The target is a RelE/ParE family toxin from a type II toxin-antitoxin system of Prevotella: MARLIEFSRRSTGQLQKILTFYDERNGSDNYSRHFLKCLLEDVHRIAQTPTASSPSTRSDVRFFYLMGFTIIFRYNSKRVIVLSIRSSARKPLKIYQIK

The starting binder is an antibody Fv, numbered sequentially along each chain: VH: QVQLQETGGGLVQPGGSMKISCVTSGFTLNEYYVSWVRQSPGKGLEWVAEIIRLKYFPTTYYAPSVKGRFTVSRDDSQNMVYLQMNNLRAEDTGIYYCAQTNFGPDRSEYWGQGTTVTVSS VL: DIVLTQTPLTLPVSPGQRATISCRASQSLRSGGNDYLNWYQQKPGQPPKLLVHAATKLASGVPARFSGSGSGTDFTLTIHPVEPEDFATYYCQQDIYYSPTFGGGTKLEIK

Modelled complex:
Amino acid sequence: MARLIEFSRRSTGQLQKILTFYDERNGSDNYSRHFLKCLLEDVHRIAQTPTASSPSTRSDVRFFYLMGFTIIFRYNSKRVIVLSIRSSARKPLKIYQIK
Amino acid sequence: QVQLQETGGGLVQPGGSMKISCVTSGFTLNEYYVSWVRQSPGKGLEWVAEIIRLKYFPTTYYAPSVKGRFTVSRDDSQNMVYLQMNNLRAEDTGIYYCAQTNFGPDRSEYWGQGTTVTVSS
Amino acid sequence: DIVLTQTPLTLPVSPGQRATISCRASQSLRSGGNDYLNWYQQKPGQPPKLLVHAATKLASGVPARFSGSGSGTDFTLTIHPVEPEDFATYYCQQDIYYSPTFGGGTKLEIK
């Protein structure tokens, strides 16, 4: 069963900021390219087996870690929606812990 | 099944321009990437450019040897990826392949048959 | 750029024997517990075909006689036993944080 993958408007903006941060820090797009490819590989893996991730306080919202970031997503039988991409050193958003 | 086919190659003079195309069948271009790879006897296989489709923003990457001269783009309504090549040089001569990599645990990658670009006076 | 050096350049073998092809990277290809090294097969007049990704993982439909090993900077593709359809050129390729690069190739020839 293959789920469709979506990024919320919020997570899309967060991703864009992360890619820009790496480009500016490194003076090249090589690391941002690597990060993006790793992220897409992991999200596709999760789309096939969402329970191969860490649970949250909601049964349909889970998370995993990638390269110092926490990726929070929700899913149903048809879709995986990436909700947030945040530095793992920051506190989780309370809204995602409840929802 | 994903199938790719390149078109648009041919002979072009140094300094000229050429646009080559990659058509995919039976598939939308969401959530994966398409790369252009060229091959020549002198340089072997060389990655040239790629485009990664994300909702709201496409992302493109280029090899240093072509950056500023080549542009990769897409037309989702036609399932096409393009490579616009400007200010062509003799060292750009080769067979140009498009390759599609689908993300996932069973990593799948599909290649076209290639189109030949010859840059010669 | 990351340079990939393949040895040998030409490898004569007979069907049924073991073929071992080496790829050495100028920098480590390891990040986050994964090795970003792929192996491709190419026959004349055909595009490259992915055999191995992530150093050790066989692509879909690739026969079990192919295996990849190694980590960091030193990688090996092994074919055992070599079959007549395996005579081709083999390339390693890296896809870590730099522009992807390919090795120069190893031509597997009938002995």

The site is mainly helical, running from target Asp29 to Gln48 and taking in Thr12, Leu15 and Gln16, with a strand around Ile5 alongside. Every structure and binding effect described here is computed, not measured.

## Mutant 1

What does phenylalanine in place of light-chain Tyr97 do? This CDR-L3 tyrosine rests against target Asn30, Tyr31 and His34.

The mutation is predicted to be tolerated, and the starting design remains the current lead. The ring keeps Tyr31 and His34, so the hydroxyl seems dispensable here. Light-chain Asp95 loses its salt bridges without an evident penalty, which the contacts do not explain.

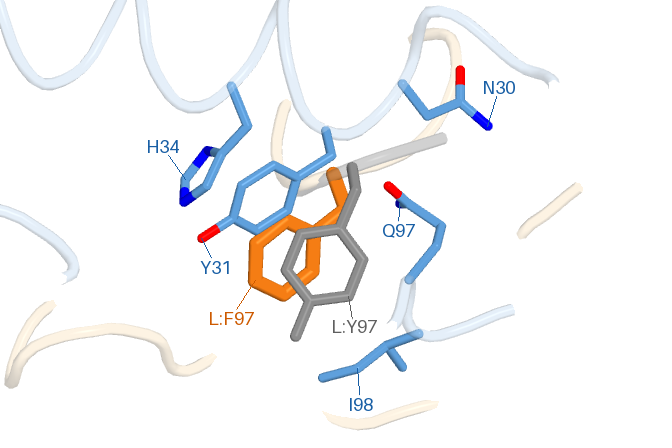
Phenylalanine in place of light-chain Tyr97 near target Asn30, Tyr31 and His34, with the old side chain gray, the new one orange and target residues blue. Only one of the repeated predictions is pictured each time, with dashes for its possible hydrogen bonds; the text goes by what most predictions agree on, which may be fewer bonds.

## Mutant 2

How does asparagine fare in place of light-chain Tyr98, which lies against target Asn30?

It ranks better and becomes the current lead. Asparagine keeps the contact and adds a hydrogen bond, suggesting that a small amide suits this polar partner. Heavy-chain Phe57 also reaches target Leu19.

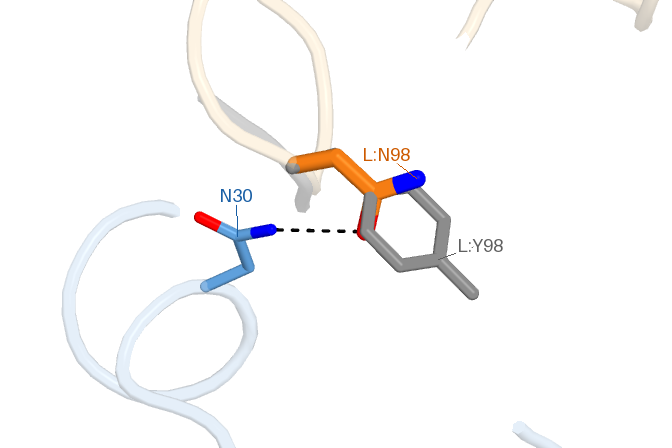
Asparagine in place of light-chain Tyr98, beside target Asn30.

## Mutant 3

Light-chain Asp95 forms salt bridges with target Arg33 and Lys37. What happens with glycine in its place?

The mutant underperforms in silico. Glycine makes no lasting contact, and heavy-chain Leu54 slips off target Leu36 and Leu40. The missing negative charge is a likely cause.

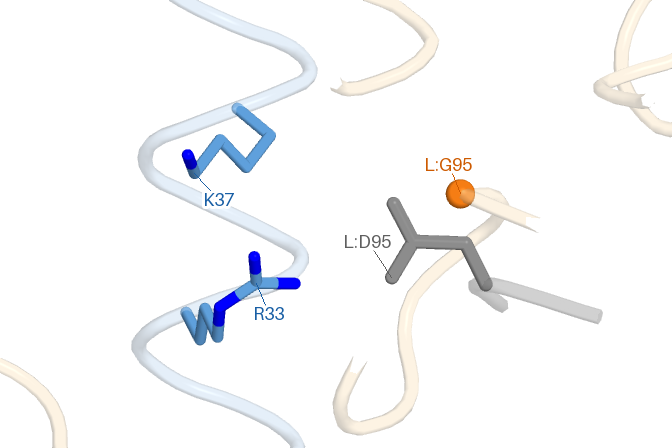
Glycine in place of light-chain Asp95, with target Arg33 and Lys37.

## Mutant 4

What about serine in place of light-chain Asp95, the partner of target Arg33 and Lys37?

This ranks worse. Serine holds neither residue, and the binder shifts, with heavy-chain Asp106 taking up Arg33. A short, neutral hydroxyl apparently cannot stand in for the carboxylate.

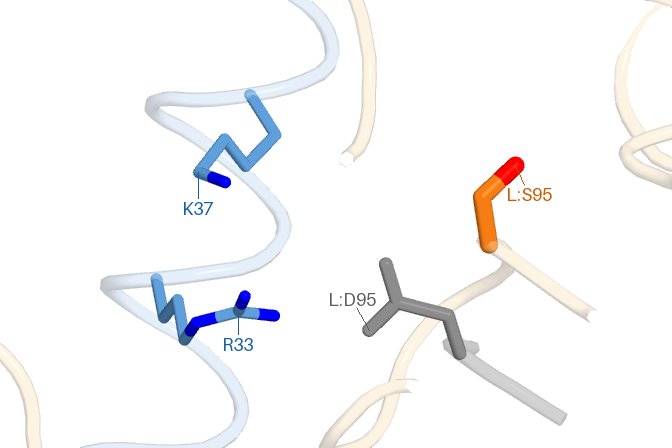
Serine in place of light-chain Asp95, with target Arg33 and Lys37.

## Mutant 5

Heavy-chain Lys55, in CDR-H2, has no consistent contact with the target. Does glutamine in its place matter?

The mutation is predicted to be advantageous and joins Asn98 in the current lead. Glutamine only brushes target Glu6, too little to explain the gain. Shedding a positive charge may help against a target rich in lysine and arginine.

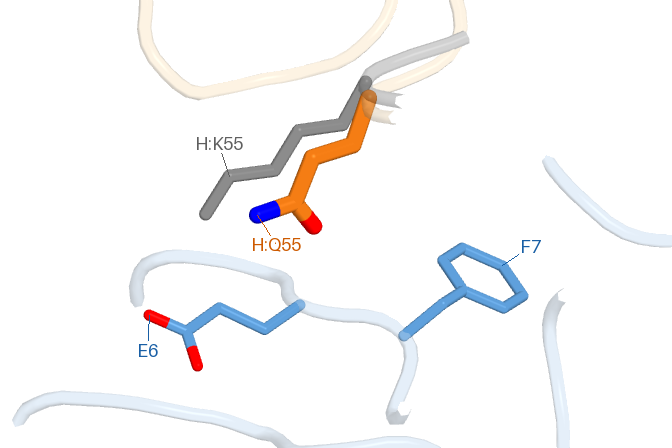
Glutamine in place of heavy-chain Lys55, near target Glu6 and Phe7.

## Mutant 6

In the current lead, light-chain Tyr97 only grazes target Asn30. How does phenylalanine in its place fare now?

It ranks worse, although the ring settles against target Tyr31 and His34. The contacts offer no clear reason, but a mutation tolerated in one background need not be in another.

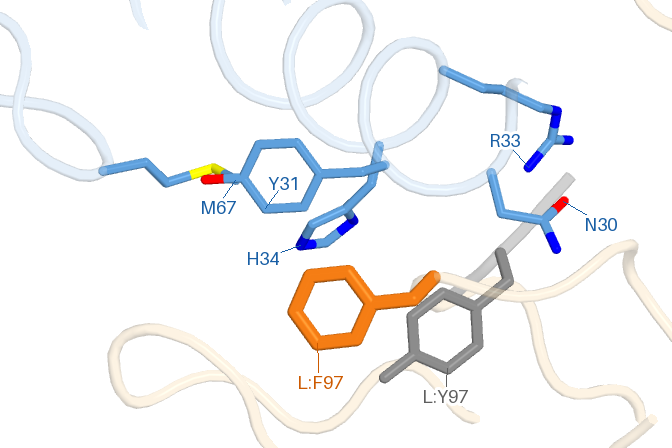
Phenylalanine in place of light-chain Tyr97, near target Asn30, Tyr31 and His34.

## Mutant 7

Heavy-chain Phe103, in CDR-H3, nestles among target Lys37, Leu40, Glu41 and His44. What follows from tyrosine in its place?

The mutation is predicted to be severely damaging. Tyrosine keeps Lys37 and Glu41 but loses Leu40 and His44, and heavy-chain Leu54 also leaves Leu40. The hydroxyl probably fits poorly in this partly hydrophobic spot and displaces the ring.

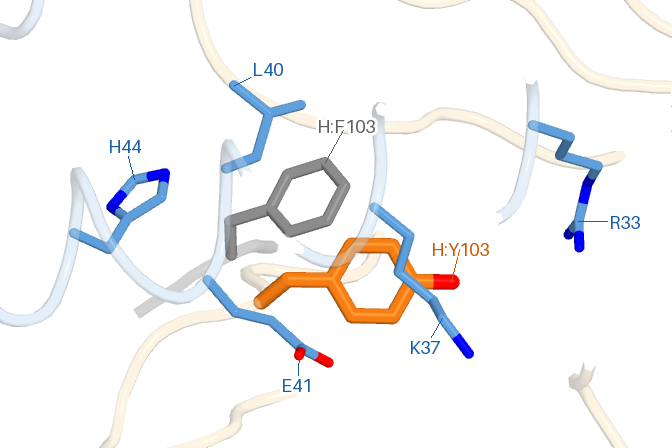
Tyrosine in place of heavy-chain Phe103, among target Lys37, Leu40, Glu41 and His44.

## Mutant 8

With heavy-chain Gln55 present, what does glycine do in place of light-chain Asp95, which still bridges target Arg33 and Lys37?

The mutant underperforms in silico. Both salt bridges go, while heavy-chain Asp106 pairs with Arg33 and heavy-chain Tyr33 hydrogen-bonds to Lys37. These substitutes seem not to make up for the aspartate.

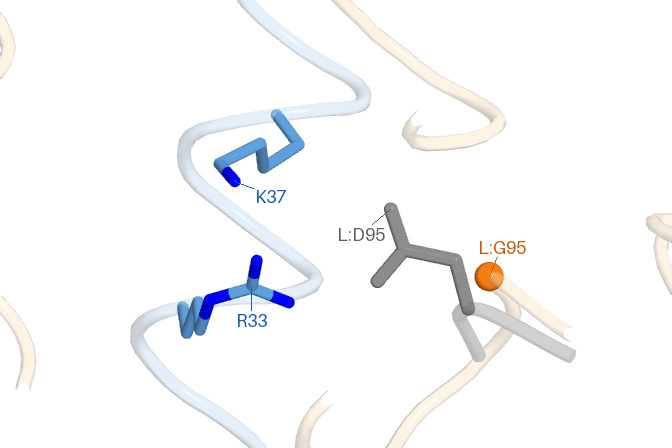
Glycine in place of light-chain Asp95, with target Arg33 and Lys37.

## Mutant 9

How does leucine do in place of heavy-chain Phe103, whose ring meets target Lys37, Leu40, Glu41 and His44?

It ranks worse. Leucine loses Lys37 while keeping the others. It is hydrophobic too, but probably fills the space less well than a flat ring.

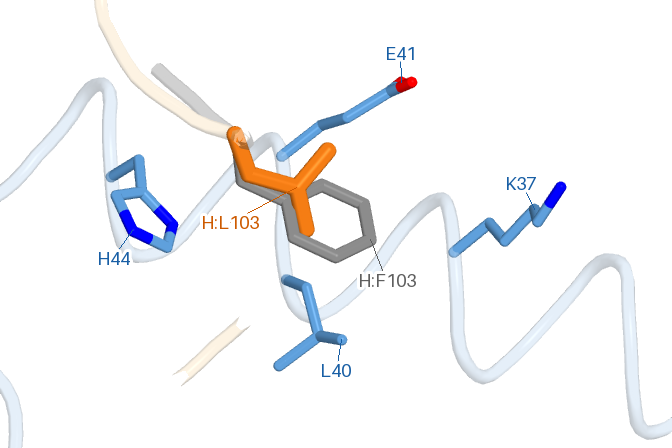
Leucine in place of heavy-chain Phe103, among target Lys37, Leu40, Glu41 and His44.

## Mutant 10

Heavy-chain Gly104 makes only glancing contact with target Glu41 and His44. What is the effect of arginine in its place?

The mutation is predicted to be tolerated, and the current lead keeps its glycine. Arginine skims target Ala2 and His44 without forming a salt bridge, so there seems to be room but little to gain.

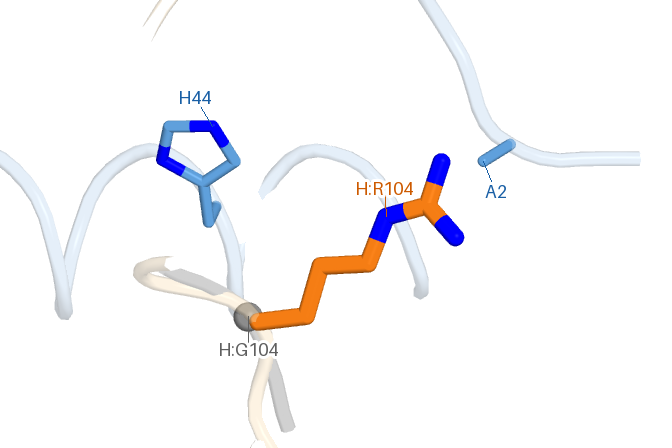
Arginine in place of heavy-chain Gly104, near target Ala2 and His44.

## Mutant 11

What comes of tyrosine in place of light-chain Ile96, which lightly touches target His34?

The mutant ranks worse. A backbone hydrogen bond to His34 appears, but light-chain Ser31 loses its own bond to that residue. The larger side chain may rearrange the loops without adding useful contact itself.

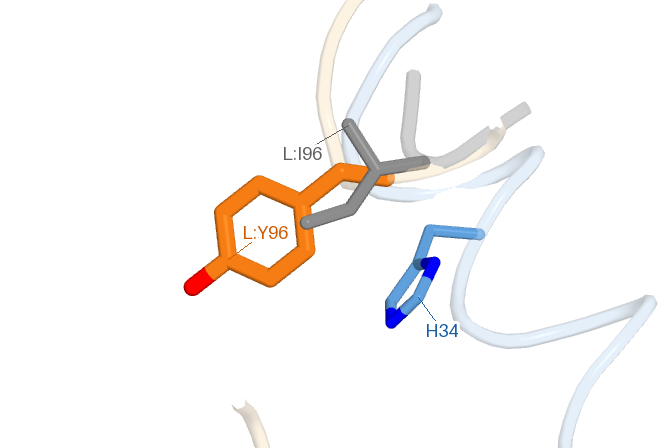
Tyrosine in place of light-chain Ile96, beside target His34.

## Mutant 12

Light-chain Pro100 sits against target Arg33. How does tryptophan behave in its place?

The mutation is predicted to be damaging. Tryptophan still meets Arg33, but light-chain Asp95 loses its salt bridges to Arg33 and Lys37. Added bulk, or the loss of proline's rigidity, may distort CDR-L3.

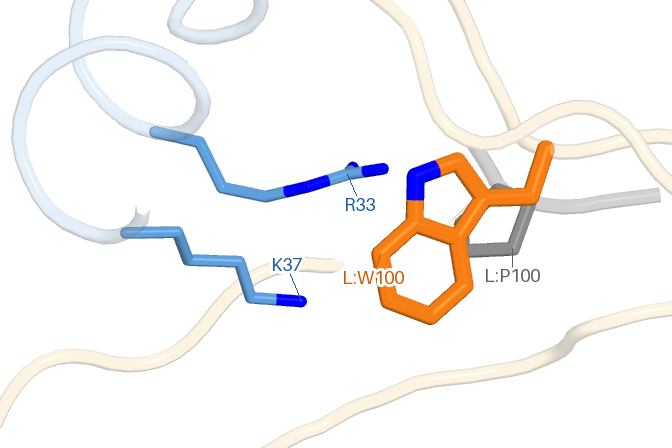
Tryptophan in place of light-chain Pro100, with target Arg33 and Lys37.

## Mutant 13

What does lysine do in place of heavy-chain Pro105, which leans on target Gln48?

It underperforms in silico. Lysine hardly reaches Gln48, and heavy-chain Glu50 and Ile52 both lose target Lys37. Proline may hold CDR-H3 in a shape that a flexible, charged residue cannot maintain.

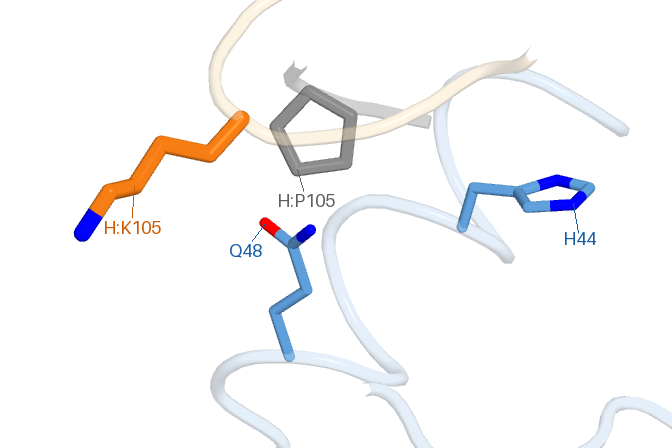
Lysine in place of heavy-chain Pro105, near target His44 and Gln48.

## Mutant 14

Heavy-chain Glu50 makes salt bridges to target Arg33 and Lys37. What happens with tryptophan in its place?

This mutant ranks worse. The ring lies against Arg33 and Leu36, while heavy-chain Tyr33 and Ile52 lose their contact with Lys37. Nonpolar surface is apparently a poor trade for charge pairing here.

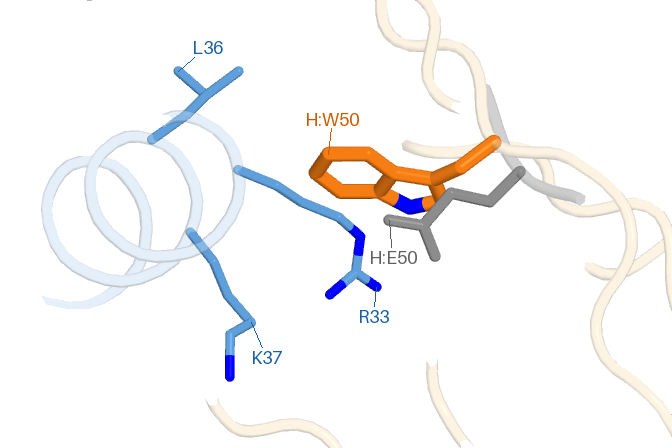
Tryptophan in place of heavy-chain Glu50, with target Arg33, Leu36 and Lys37.

## Mutant 15

Light-chain Tyr36, in CDR-L1, contacts target His34 and Cys38. What changes with tryptophan in its place?

The mutant outperforms the current lead in silico and replaces it. Tryptophan keeps both contacts and extends to Lys37 and Glu41, so its broader ring probably covers the helix more fully. New hydrogen bonds also join the heavy-chain Gly104 backbone to Glu41, and heavy-chain Gln55 to the target Phe7 backbone.

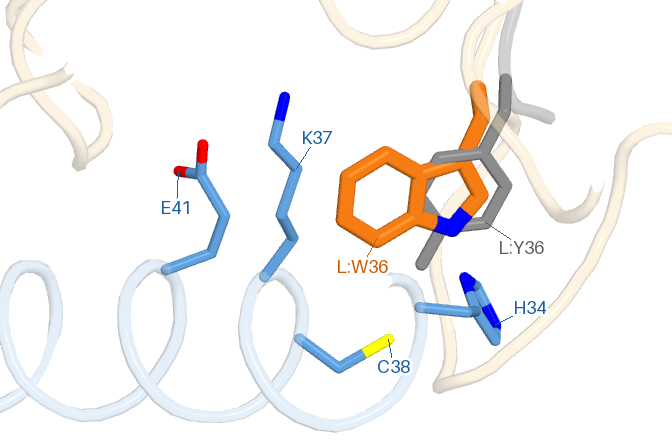
Tryptophan in place of light-chain Tyr36, along target His34, Lys37, Cys38 and Glu41.

## Mutant 16

With light-chain Trp36 present, heavy-chain Phe103 touches target Leu40, Glu41 and His44. How does leucine in its place fare?

The mutation is predicted to be damaging. Leucine retains only His44, and the neighbouring Gly104 loses its bond to Glu41. The smaller side chain again seems unable to fill the site.

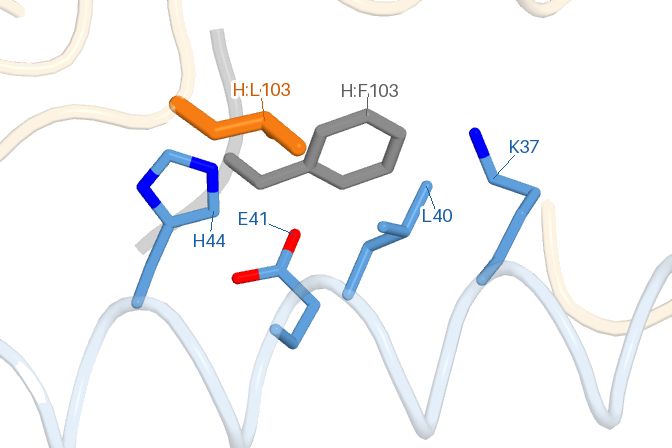
Leucine in place of heavy-chain Phe103, near target Leu40, Glu41 and His44.

## Mutant 17

What is the effect of tyrosine in place of heavy-chain Leu54, which rests on target Leu36 and Leu40?

It ranks worse. Tyrosine keeps Leu40 and trades Leu36 for Phe7 and Leu15, while heavy-chain Tyr56 loses target Thr12 and heavy-chain Phe57 loses Leu15. The larger ring probably crowds out its CDR-H2 neighbours.

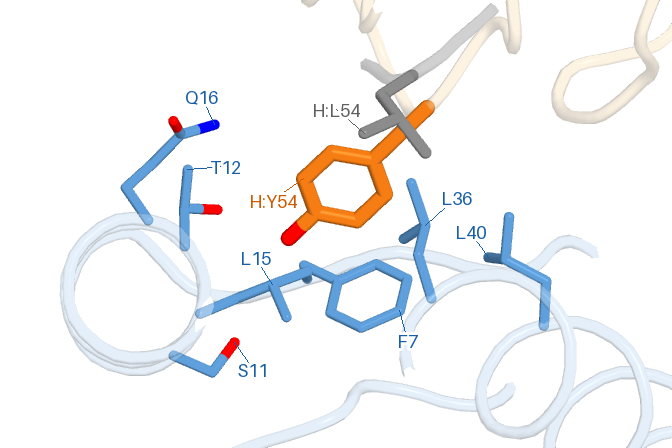
Tyrosine in place of heavy-chain Leu54, among target Phe7, Leu15, Leu36 and Leu40.

## What the predictions favor

The best design overall is mutant 15, which carries light-chain Asn98 and Trp36 and heavy-chain Gln55. It ranks far better than the start, and its predicted interface is moderately confident.

Its sequence is: VH: QVQLQETGGGLVQPGGSMKISCVTSGFTLNEYYVSWVRQSPGKGLEWVAEIIRLQYFPTTYYAPSVKGRFTVSRDDSQNMVYLQMNNLRAEDTGIYYCAQTNFGPDRSEYWGQGTTVTVSS VL: DIVLTQTPLTLPVSPGQRATISCRASQSLRSGGNDWLNWYQQKPGQPPKLLVHAATKLASGVPARFSGSGSGTDFTLTIHPVEPEDFATYYCQQDIYNSPTFGGGTKLEIK

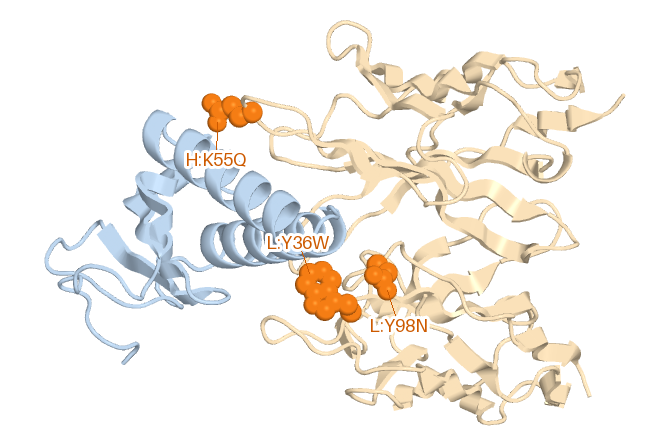
The whole final complex, with the target pale blue, the binder pale orange and side chains that differ from the start as orange spheres.

The predictions favor acidic side chains at heavy-chain 50 and light-chain 95, facing target Arg33 and Lys37. They favor phenylalanine at heavy-chain 103 against Leu40, Glu41 and His44, and tryptophan at light-chain 36 along the helix from His34 to Glu41. A compact leucine at heavy-chain 54 suits Leu36 and Leu40, leaving room for Phe57 to cover Thr12, Leu15, Gln16 and Leu19.

Neutral amides are preferred at heavy-chain 55 and light-chain 98, although the Asn98 bond to target Asn30 does not persist in the final model.

The computed results argue against removing either acid, replacing heavy-chain Pro105 or light-chain Pro100, adding bulk at heavy-chain 54 or light-chain 96, or dropping the hydroxyl of light-chain Tyr97. Above all, they argue against adding a hydroxyl to heavy-chain Phe103.